Reading the interface of a minibinder against an SCP2 domain protein

The target is an SCP2 domain-containing protein from Pseudomonadota, and the sequence used here may be just one domain of it. The site is a set of strands and their neighbouring loops, where alanines and histidines lie among charged side chains.

Target sequence: MSLHPELAEHIEQAFPGRLAAPPQVAQDALTLILDNGVMLTVHYAAEDAYSLRWRTGLGPDAAEMGIDTAPTHPELATAPNHLHLDDGRVVPDPVTRVGANAAANLAALVEALLHDPLMKDKTA

The binder is a 69-residue minibinder that meets this site with two helices.

Starting sequence: NNERKRILRAILRVLRQLRDEVLSILFALIRERRRGGASPEINRAIQILYEIMDTLFQMQQIVGRELRQ

The two are predicted to dock like this:
């Protein structure tokens, strides 16, 4: 059973008028296009297993960032989850918490992306 | 030049496609492990797929920086 249909419904309800298109729900992915041009791809398998990737603007060359739960950065304070910055650095995840409600995590990310797709205020 | 940028964009497209395929396999294995199918082999495969994911992210960042120069 996929979380993505429920996540799509939650985001539509929480952010009315802020999506440029209806959420695209697939079996193992959810795609959101925000009204500021951010394209967010959601893979949410479990509360402790997700990959949230976004392009930070409208252009074909826009930088890509993401949050995922890979245990490949155990030194980070928020391990296993971490944030991949547009310059290649990997830093603690300032948005999501592993084990938290998936809809709450995703809503927090959407809110942050509507504010600043590069998340510079949260990663200074 | 335009040809160099076309090639870099094509590479990014492929890297994103690879990421999506790896995620599909990875999350299928994680779901199998949660259904009680845990084993050292499944745990090892999941670990390797996570490392592939991290490598793909690094490659995407490198190619993206070249594209934006």
């Amino acid at each position: 059973m996929s979380l993505h249909p429920e996540l799509a419904e939650h985001i539509e309800q929480a952010f009315p008028g802020r999506l440029a298109a209806p959420p695209q729900v697939a079996q193992d992915a959810l795609t959101l296009i925000l009204d500021n041009g951010v394209m967010l791809t959601v893979h949410y398998a479990a509360e402790d297993a997700y990959s949230l990737r976004w392009r930070t603007g409208l252009g074909p060359d826009a930088a890509e960032m993401g949050i995922d739960t890979a245990p490949t950065h155990p030194e980070l304070a928020t391990a296993p989850n971490h944030l991949h910055l547009d310059d290649g650095r990997v830093v603690p995840d300032p948005v999501t918490r592993v084990g938290a409600n998936a809809a709450a995590n995703l809503a927090a990310l959407v809110e942050a992306l509507l504010h600043d797709p590069l998340m510079k205020d949260k990663t200074a | 030049n335009n040809e160099r940028k076309r090639i870099l964009r094509a590479i990014l497209r492929v890297l994103r496609q690879l990421r999506d395929e790896v995620l599909s396999i990875l999350f299928a294995l994680i779901r199998e492990r949660r259904r009680g199918g845990a084993s050292p082999e499944i745990n090892r495969a999941i670990q390797i797929l996570y490392e592939i994911m991290d490598t793909l992210f690094q490659m995407q960042q490198i190619v993206g920086r070249e594209l934006r120069q």

Nothing here comes from experiment: the structures and the effects on binding are all computational predictions. Each step makes one mutation in the template, meaning the best design so far, and is judged against it.

1. Does F27L, in the binder's first helix, raise predicted binding? It doesn't; it lowers it sharply. The binder's Phe27 lies against target His43, Ala45, Ala49 and Tyr50. Leucine keeps His43 and Ala45 and picks up target Asp28, but no longer reaches Ala49 or Tyr50. New contacts elsewhere, including a salt bridge from binder Arg31 to target Asp28, do not compensate. Leucine probably covers too little of this patch, so the starting design remains the template.

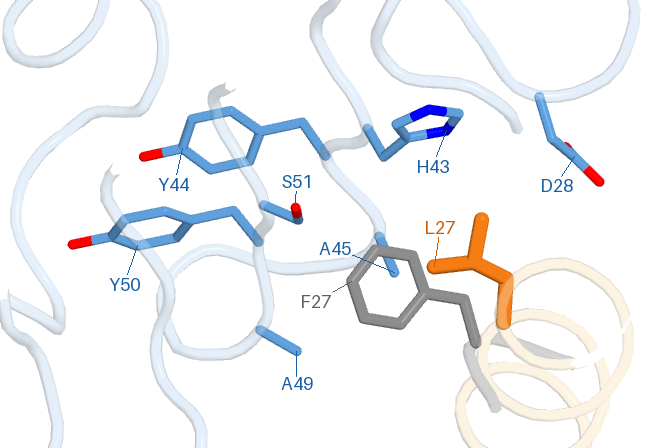
F27L is shown with the old side chain in gray, the new one in orange, and target residues including Asp28, His43, Ala45, Ala49 and Tyr50 in blue. These views use one predicted model apiece and draw its polar contacts as dashes; the description keeps to bonds found in a majority of the models.

2. What is the impact of F57M, in the second helix, on binding strength? Predicted strength increases. The binder's Phe57 rests on target Arg53 and His84, whereas methionine keeps only His84, and binder Arg16 stops leaning on target Arg55. These losses do not explain the gain, though a flexible chain may settle here more easily than a rigid ring. F57M joins the template.

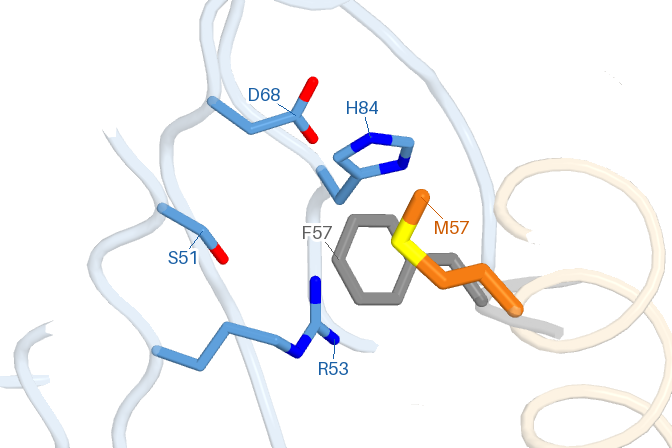
F57M is shown with target Ser51, Arg53, Asp68 and His84.

3. Would swapping the template for the S24E variant improve the binder? No, it is predicted to be a lateral change. Ser24, in the binder's first helix, hydrogen-bonds to target Asp28. Glutamate gives up that bond and sets a negative charge against the aspartate, while binder Arg31 gains a salt bridge to the same residue. The effects may offset each other. The template keeps Ser24.

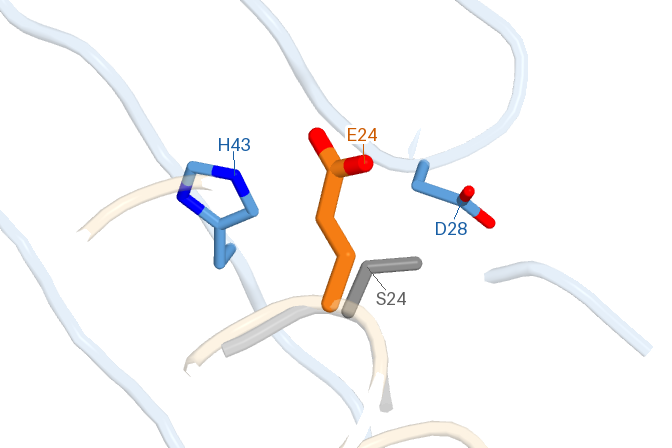
S24E is shown beside target Asp28 and His43.

4. How does R19Y affect the thermodynamic favourability of binding? Computed favourability goes up. Arg19, in the binder's first helix, forms a salt bridge with target Glu64 but also presses against the like-charged target Arg53. Tyrosine still lies on Arg53 and hydrogen-bonds to target Ser51. Binder Asp20 gains a salt bridge to Arg53, and binder Arg16 and Met53 meet target Arg55 and Asp68 respectively, although binder Gln61 leaves target Gly88. A neutral ring plausibly makes a better neighbour for Arg53 than another cation. R19Y is carried forward.

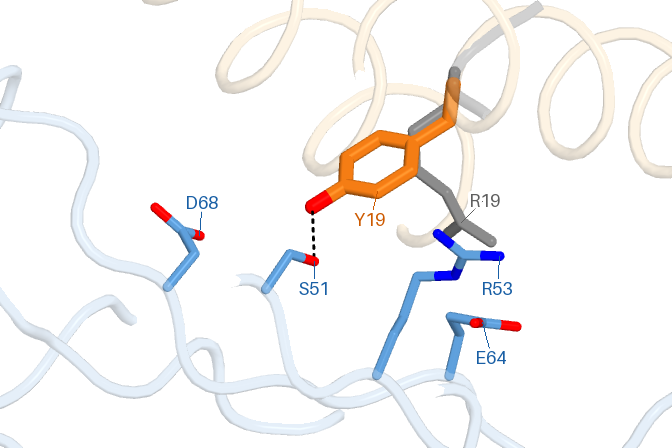
R19Y is shown among target Ser51, Arg53, Glu64 and Asp68.

5. Does I30V strengthen binding? It doesn't; predicted binding is flat. Ile30, in the binder's first helix, rests on target Ala49, and valine, one carbon smaller, only grazes it. That contact seems to contribute little, and the template retains isoleucine.

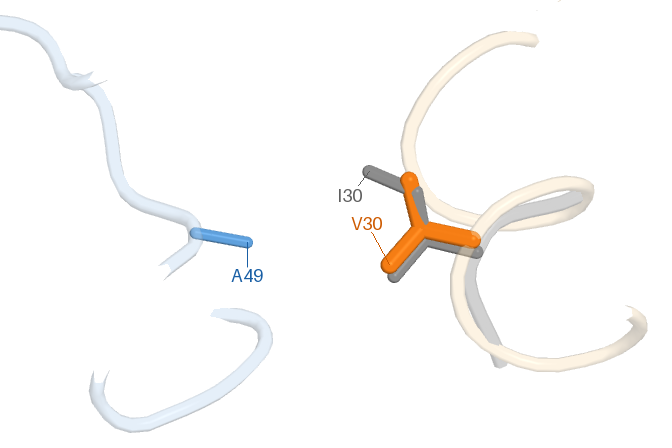
I30V is shown next to target Ala49.

6. What does Y50F do to binding strength? Modelled strength decreases. The binder's own Tyr50, in the second helix, sits against Ala70 and Pro71 in a target loop, and phenylalanine touches the same residues. The contacts therefore leave the loss unexplained. The missing hydroxyl is the only chemical difference, so it presumably matters, although no hydrogen bond to the target is seen for it. Tyrosine stays.

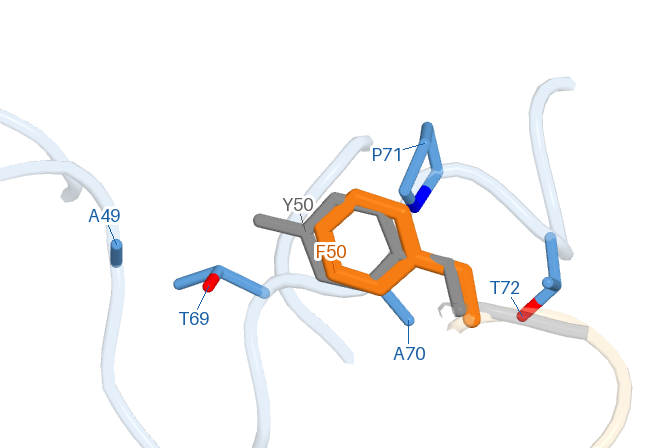
Y50F is shown with target Ala49, Thr69, Ala70, Pro71 and Thr72.

7. Would the Y50I variant be an improvement on the template? No, it is a large predicted setback. Isoleucine holds on to target Pro71 but loses Ala70, and the binder shifts on the target. Binder Tyr19 leaves target Ser51 and Arg53 to hydrogen-bond with target Asp68, which binder Leu23 now touches too. A short, branched side chain seems unable to seat the second helix as the ring does, with effects that reach the first helix. The template is unchanged.

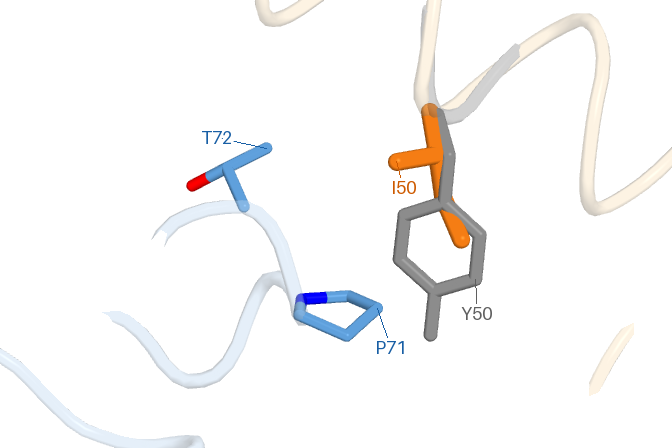
Y50I is shown near target Pro71 and Thr72, with the old binder laid onto the new pose.

8. How does the favourability of binding respond to D20S? It is essentially unaffected in the prediction. Asp20, in the binder's first helix, pairs with target Arg53, which serine scarcely reaches. Binder Met57, which touches Arg53 in the current template, also loses that contact. The salt bridge may be worth little overall because pairing charges costs them some of their contact with water. Asp20 is retained.

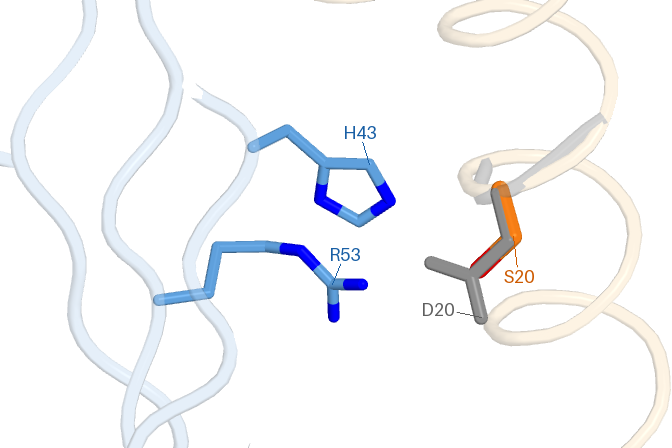
D20S is shown with target His43 and Arg53.

9. Does F27K raise binding? It doesn't; computed binding stays about level. Lysine gives up the ring's contacts with target Ala49 and Tyr50 but runs along target His43, Tyr44 and Ala45. It forms a salt bridge with target Asp28 and hydrogen-bonds to His43 and the Asp28 backbone. Binder Ile30 also meets Ala45, and binder Arg31 bonds to the backbone of Tyr44 and Ala45. This polar network may repay the loss of the ring in a way leucine cannot. The template keeps Phe27.

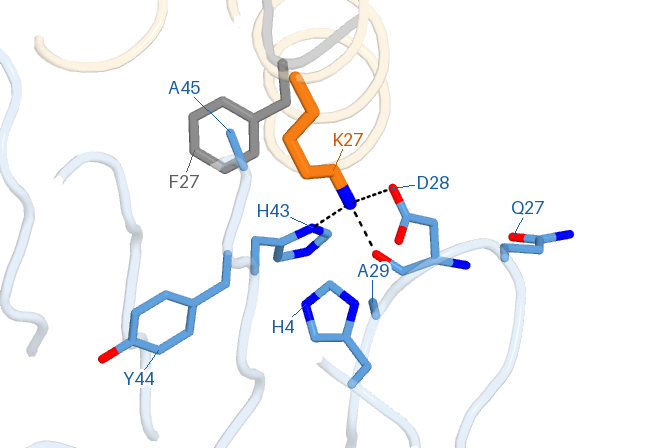
F27K is shown with target residues including Asp28, His43, Tyr44 and Ala45.

10. What effect does Y50R have on binding strength? Predicted strength falls steeply. Where the binder's tyrosine lies on target Ala70 and Pro71, the arginine variant cannot be placed reliably on the target at all, so its contacts are unknown. A flexible, charged chain is probably a poor substitute for a ring against these nonpolar residues. The mutation is dropped.

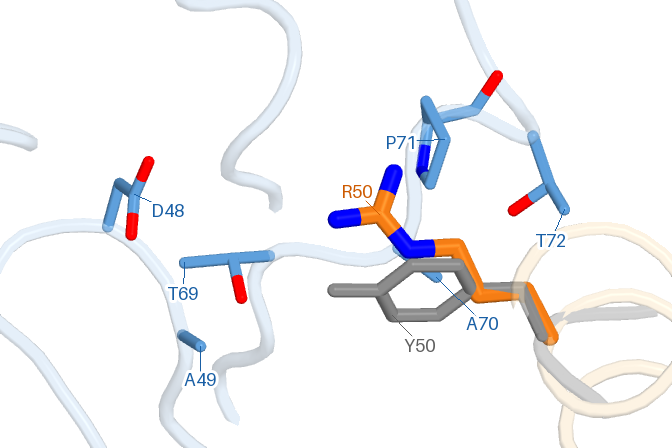
Y50R is shown laid onto the earlier design's pose, near target residues including Asp48, Ala70, Pro71 and Thr72.

11. Would adopting R34Q improve the binder? No, the prediction is a sideways move. Arg34, in the binder's first helix, pairs with target Asp48 in the starting design, but in this template it leans on target Ala46. Glutamine only brushes Ala46, which suggests that neither that contact nor the positive charge counts for much. Arg34 remains.

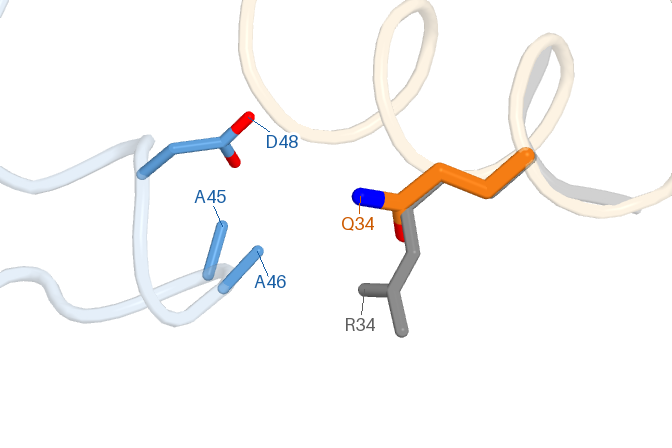
R34Q is shown beside target Ala45, Ala46 and Asp48.

12. How is the favourability of binding affected by Q60N? It is predicted to stay about the same. Gln60, in the binder's second helix, makes only glancing contact with target Arg53 and Glu64. The shorter asparagine hydrogen-bonds to Glu64, while binder Met57 comes away from Arg53. The gain and loss may cancel, or both may be minor. The template keeps glutamine.

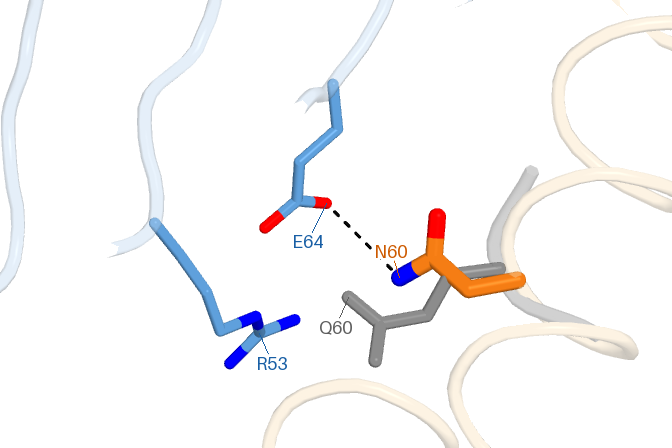
Q60N is shown with target Arg53 and Glu64.

13. Does R34K increase binding? It doesn't; modelled binding holds steady. Lysine trades arginine's contact with target Ala46 for a salt bridge with target Asp48. As with binder Asp20, the presence or absence of a charge pair appears to make little difference. The mutation is not carried forward.

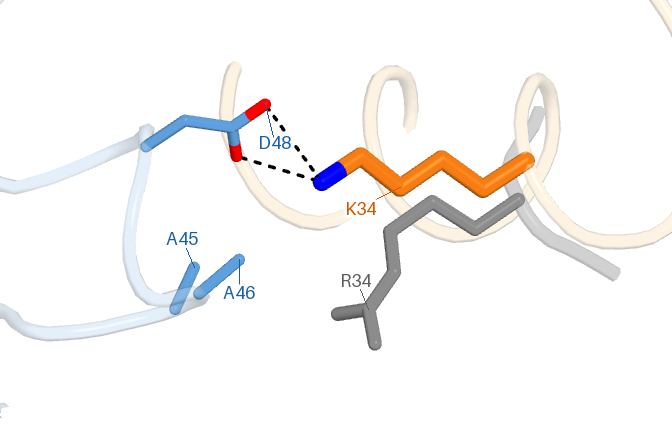
R34K is shown near target Ala45, Ala46 and Asp48.

14. What is the impact of F27V on binding strength? Expected strength decreases greatly. Of the ring's partners, target His43, Ala45, Ala49 and Tyr50, valine keeps only Ala45. In the second helix, binder Met53 and Met57 also lose target Asp68 and Arg53 respectively. Like leucine, valine seems to offer neither the coverage of phenylalanine nor the polar bonds of lysine. Phe27 stays in the template.

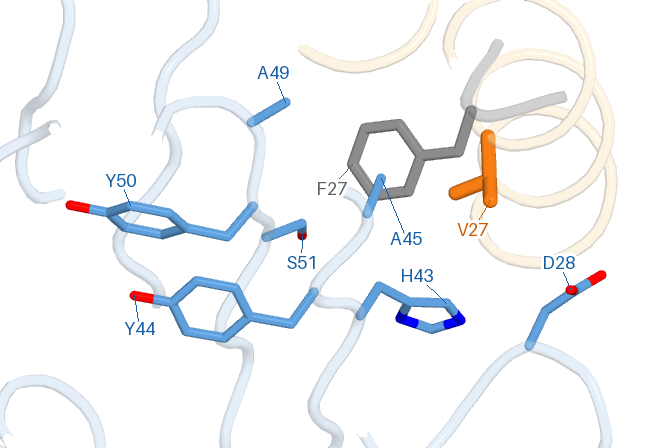
F27V is shown with target residues including His43, Ala45, Ala49 and Tyr50.

15. Would replacing the template with the L23V variant give a better binder? Yes, it is a predicted improvement. Leu23, in the binder's first helix, sits on target His43 and Ser51, and valine keeps both. Elsewhere, binder Gln61 comes to rest on target Glu64, and binder Arg16 draws near target Arg53 despite their like charges. The local contacts do not explain the gain, but a smaller side chain may let the helix sit more comfortably on the strands. L23V enters the template.

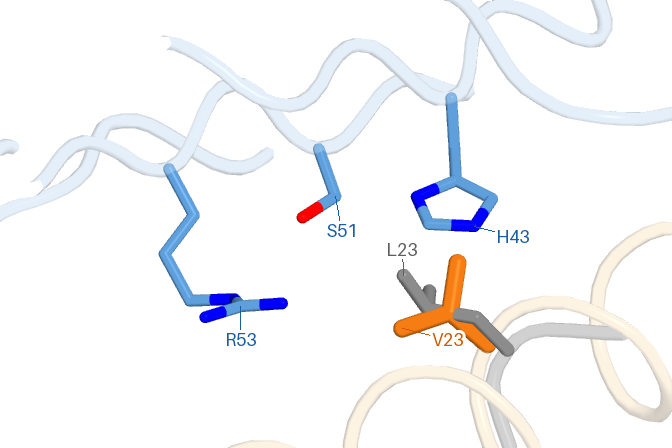
L23V is shown with target His43, Ser51 and Arg53.

16. What happens to the thermodynamic favourability of binding with I62E? Computed favourability hardly moves. Neither isoleucine nor glutamate at this position in the second helix makes lasting contact with the target, which is probably why so large a change in chemistry is tolerated. The template retains Ile62.

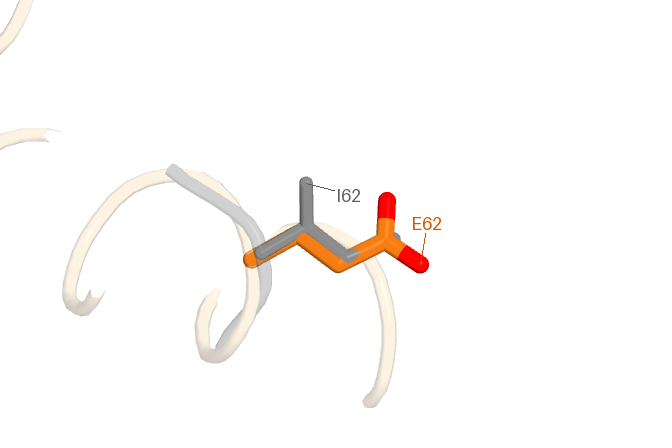
I62E is shown with no target residue close enough to be drawn.

17. Does R34M raise binding? It doesn't; predicted binding is much the same. In the current template, binder Arg34 again forms a salt bridge with target Asp48. Methionine removes it and only skims target Ala46. Together with glutamine and lysine, this suggests a position that accepts charged, polar and nonpolar chains alike. Arg34 is kept.

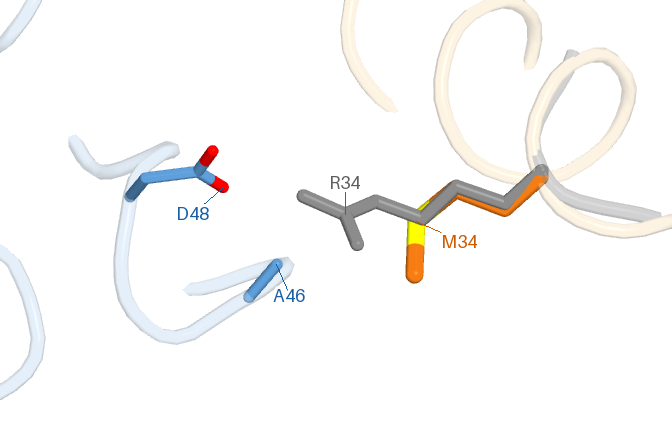
R34M is shown beside target Ala46 and Asp48.

18. How does V23Y affect binding strength? Modelled strength drops sharply. Where valine rests on target His43 and Ser51, tyrosine keeps His43, loses Ser51, and hydrogen-bonds to the target backbone at His43, Ala45 and Ala49. Binder Tyr19 gains packing against Ser51, but binder Phe27 loses His43 and Ala49 and meets target Asp28 instead. The bulky ring apparently crowds Phe27, one helical turn away, off its patch, at a cost the new bonds cannot cover. Val23 stays.

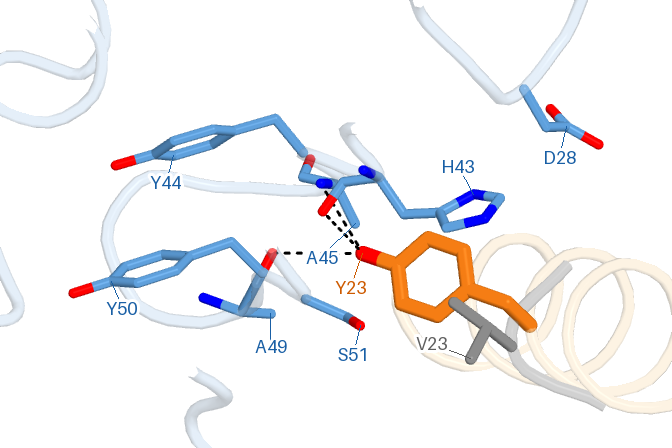
V23Y is shown with target residues including Asp28, His43, Ala45, Ala49 and Ser51.

19. Would switching to the R9S variant improve on the template? No, it is predicted to be an even trade. Arg9, early in the binder's first helix, forms a salt bridge with Asp61 in a target loop, whereas serine has no persistent partner on the target. This outlying charge pair seems dispensable. The template keeps Arg9.

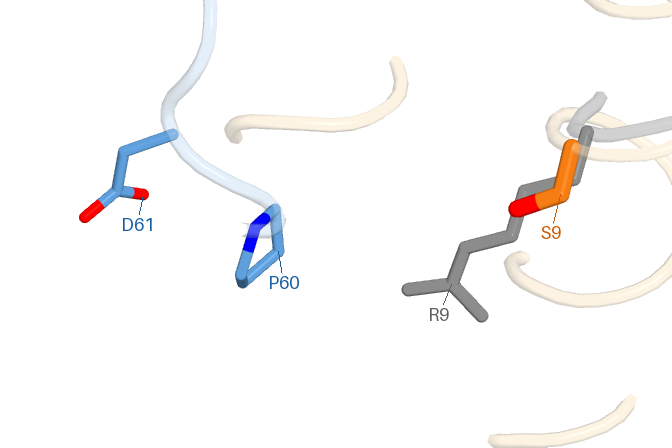
R9S is shown near target Pro60 and Asp61.

The best design overall is R19Y+L23V+F57M, which is predicted to bind far better than the start.

Final sequence: NNERKRILRAILRVLRQLYDEVVSILFALIRERRRGGASPEINRAIQILYEIMDTLMQMQQIVGRELRQ

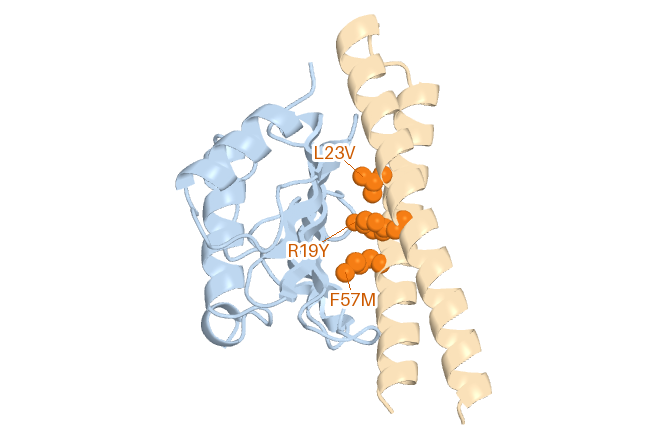
The whole final complex is shown with the target in pale blue, the binder in pale orange, and the side chains of R19Y+L23V+F57M as orange spheres.

In this confidently modelled interface, the predictions favour a first helix whose side chains match the target's strands in size and chemistry. Binder position 19 does better with tyrosine than arginine beside target Ser51 and Arg53. Position 23 prefers a compact nonpolar valine over target His43 and Ser51. Position 27 calls for a phenylalanine spanning target His43, Ala45, Ala49 and Tyr50, although lysine does about as well through polar bonds. On the second helix, the predictions favour tyrosine, hydroxyl included, at position 50 against target Ala70 and Pro71. They also favour a flexible methionine at position 57, which in the final design lies among target Arg53, Glu64, Met65 and His84.

Binder positions 9, 20, 24, 30, 34, 60 and 62 tolerate the single mutations tried, and the salt bridges at 9, 20 and 34 each appear optional. The predictions argue against leucine or valine at 27, a bulky ring at 23, and phenylalanine, isoleucine or arginine at 50. Above all, they favour keeping the aromatic side chains well seated over adding polar bonds that displace them.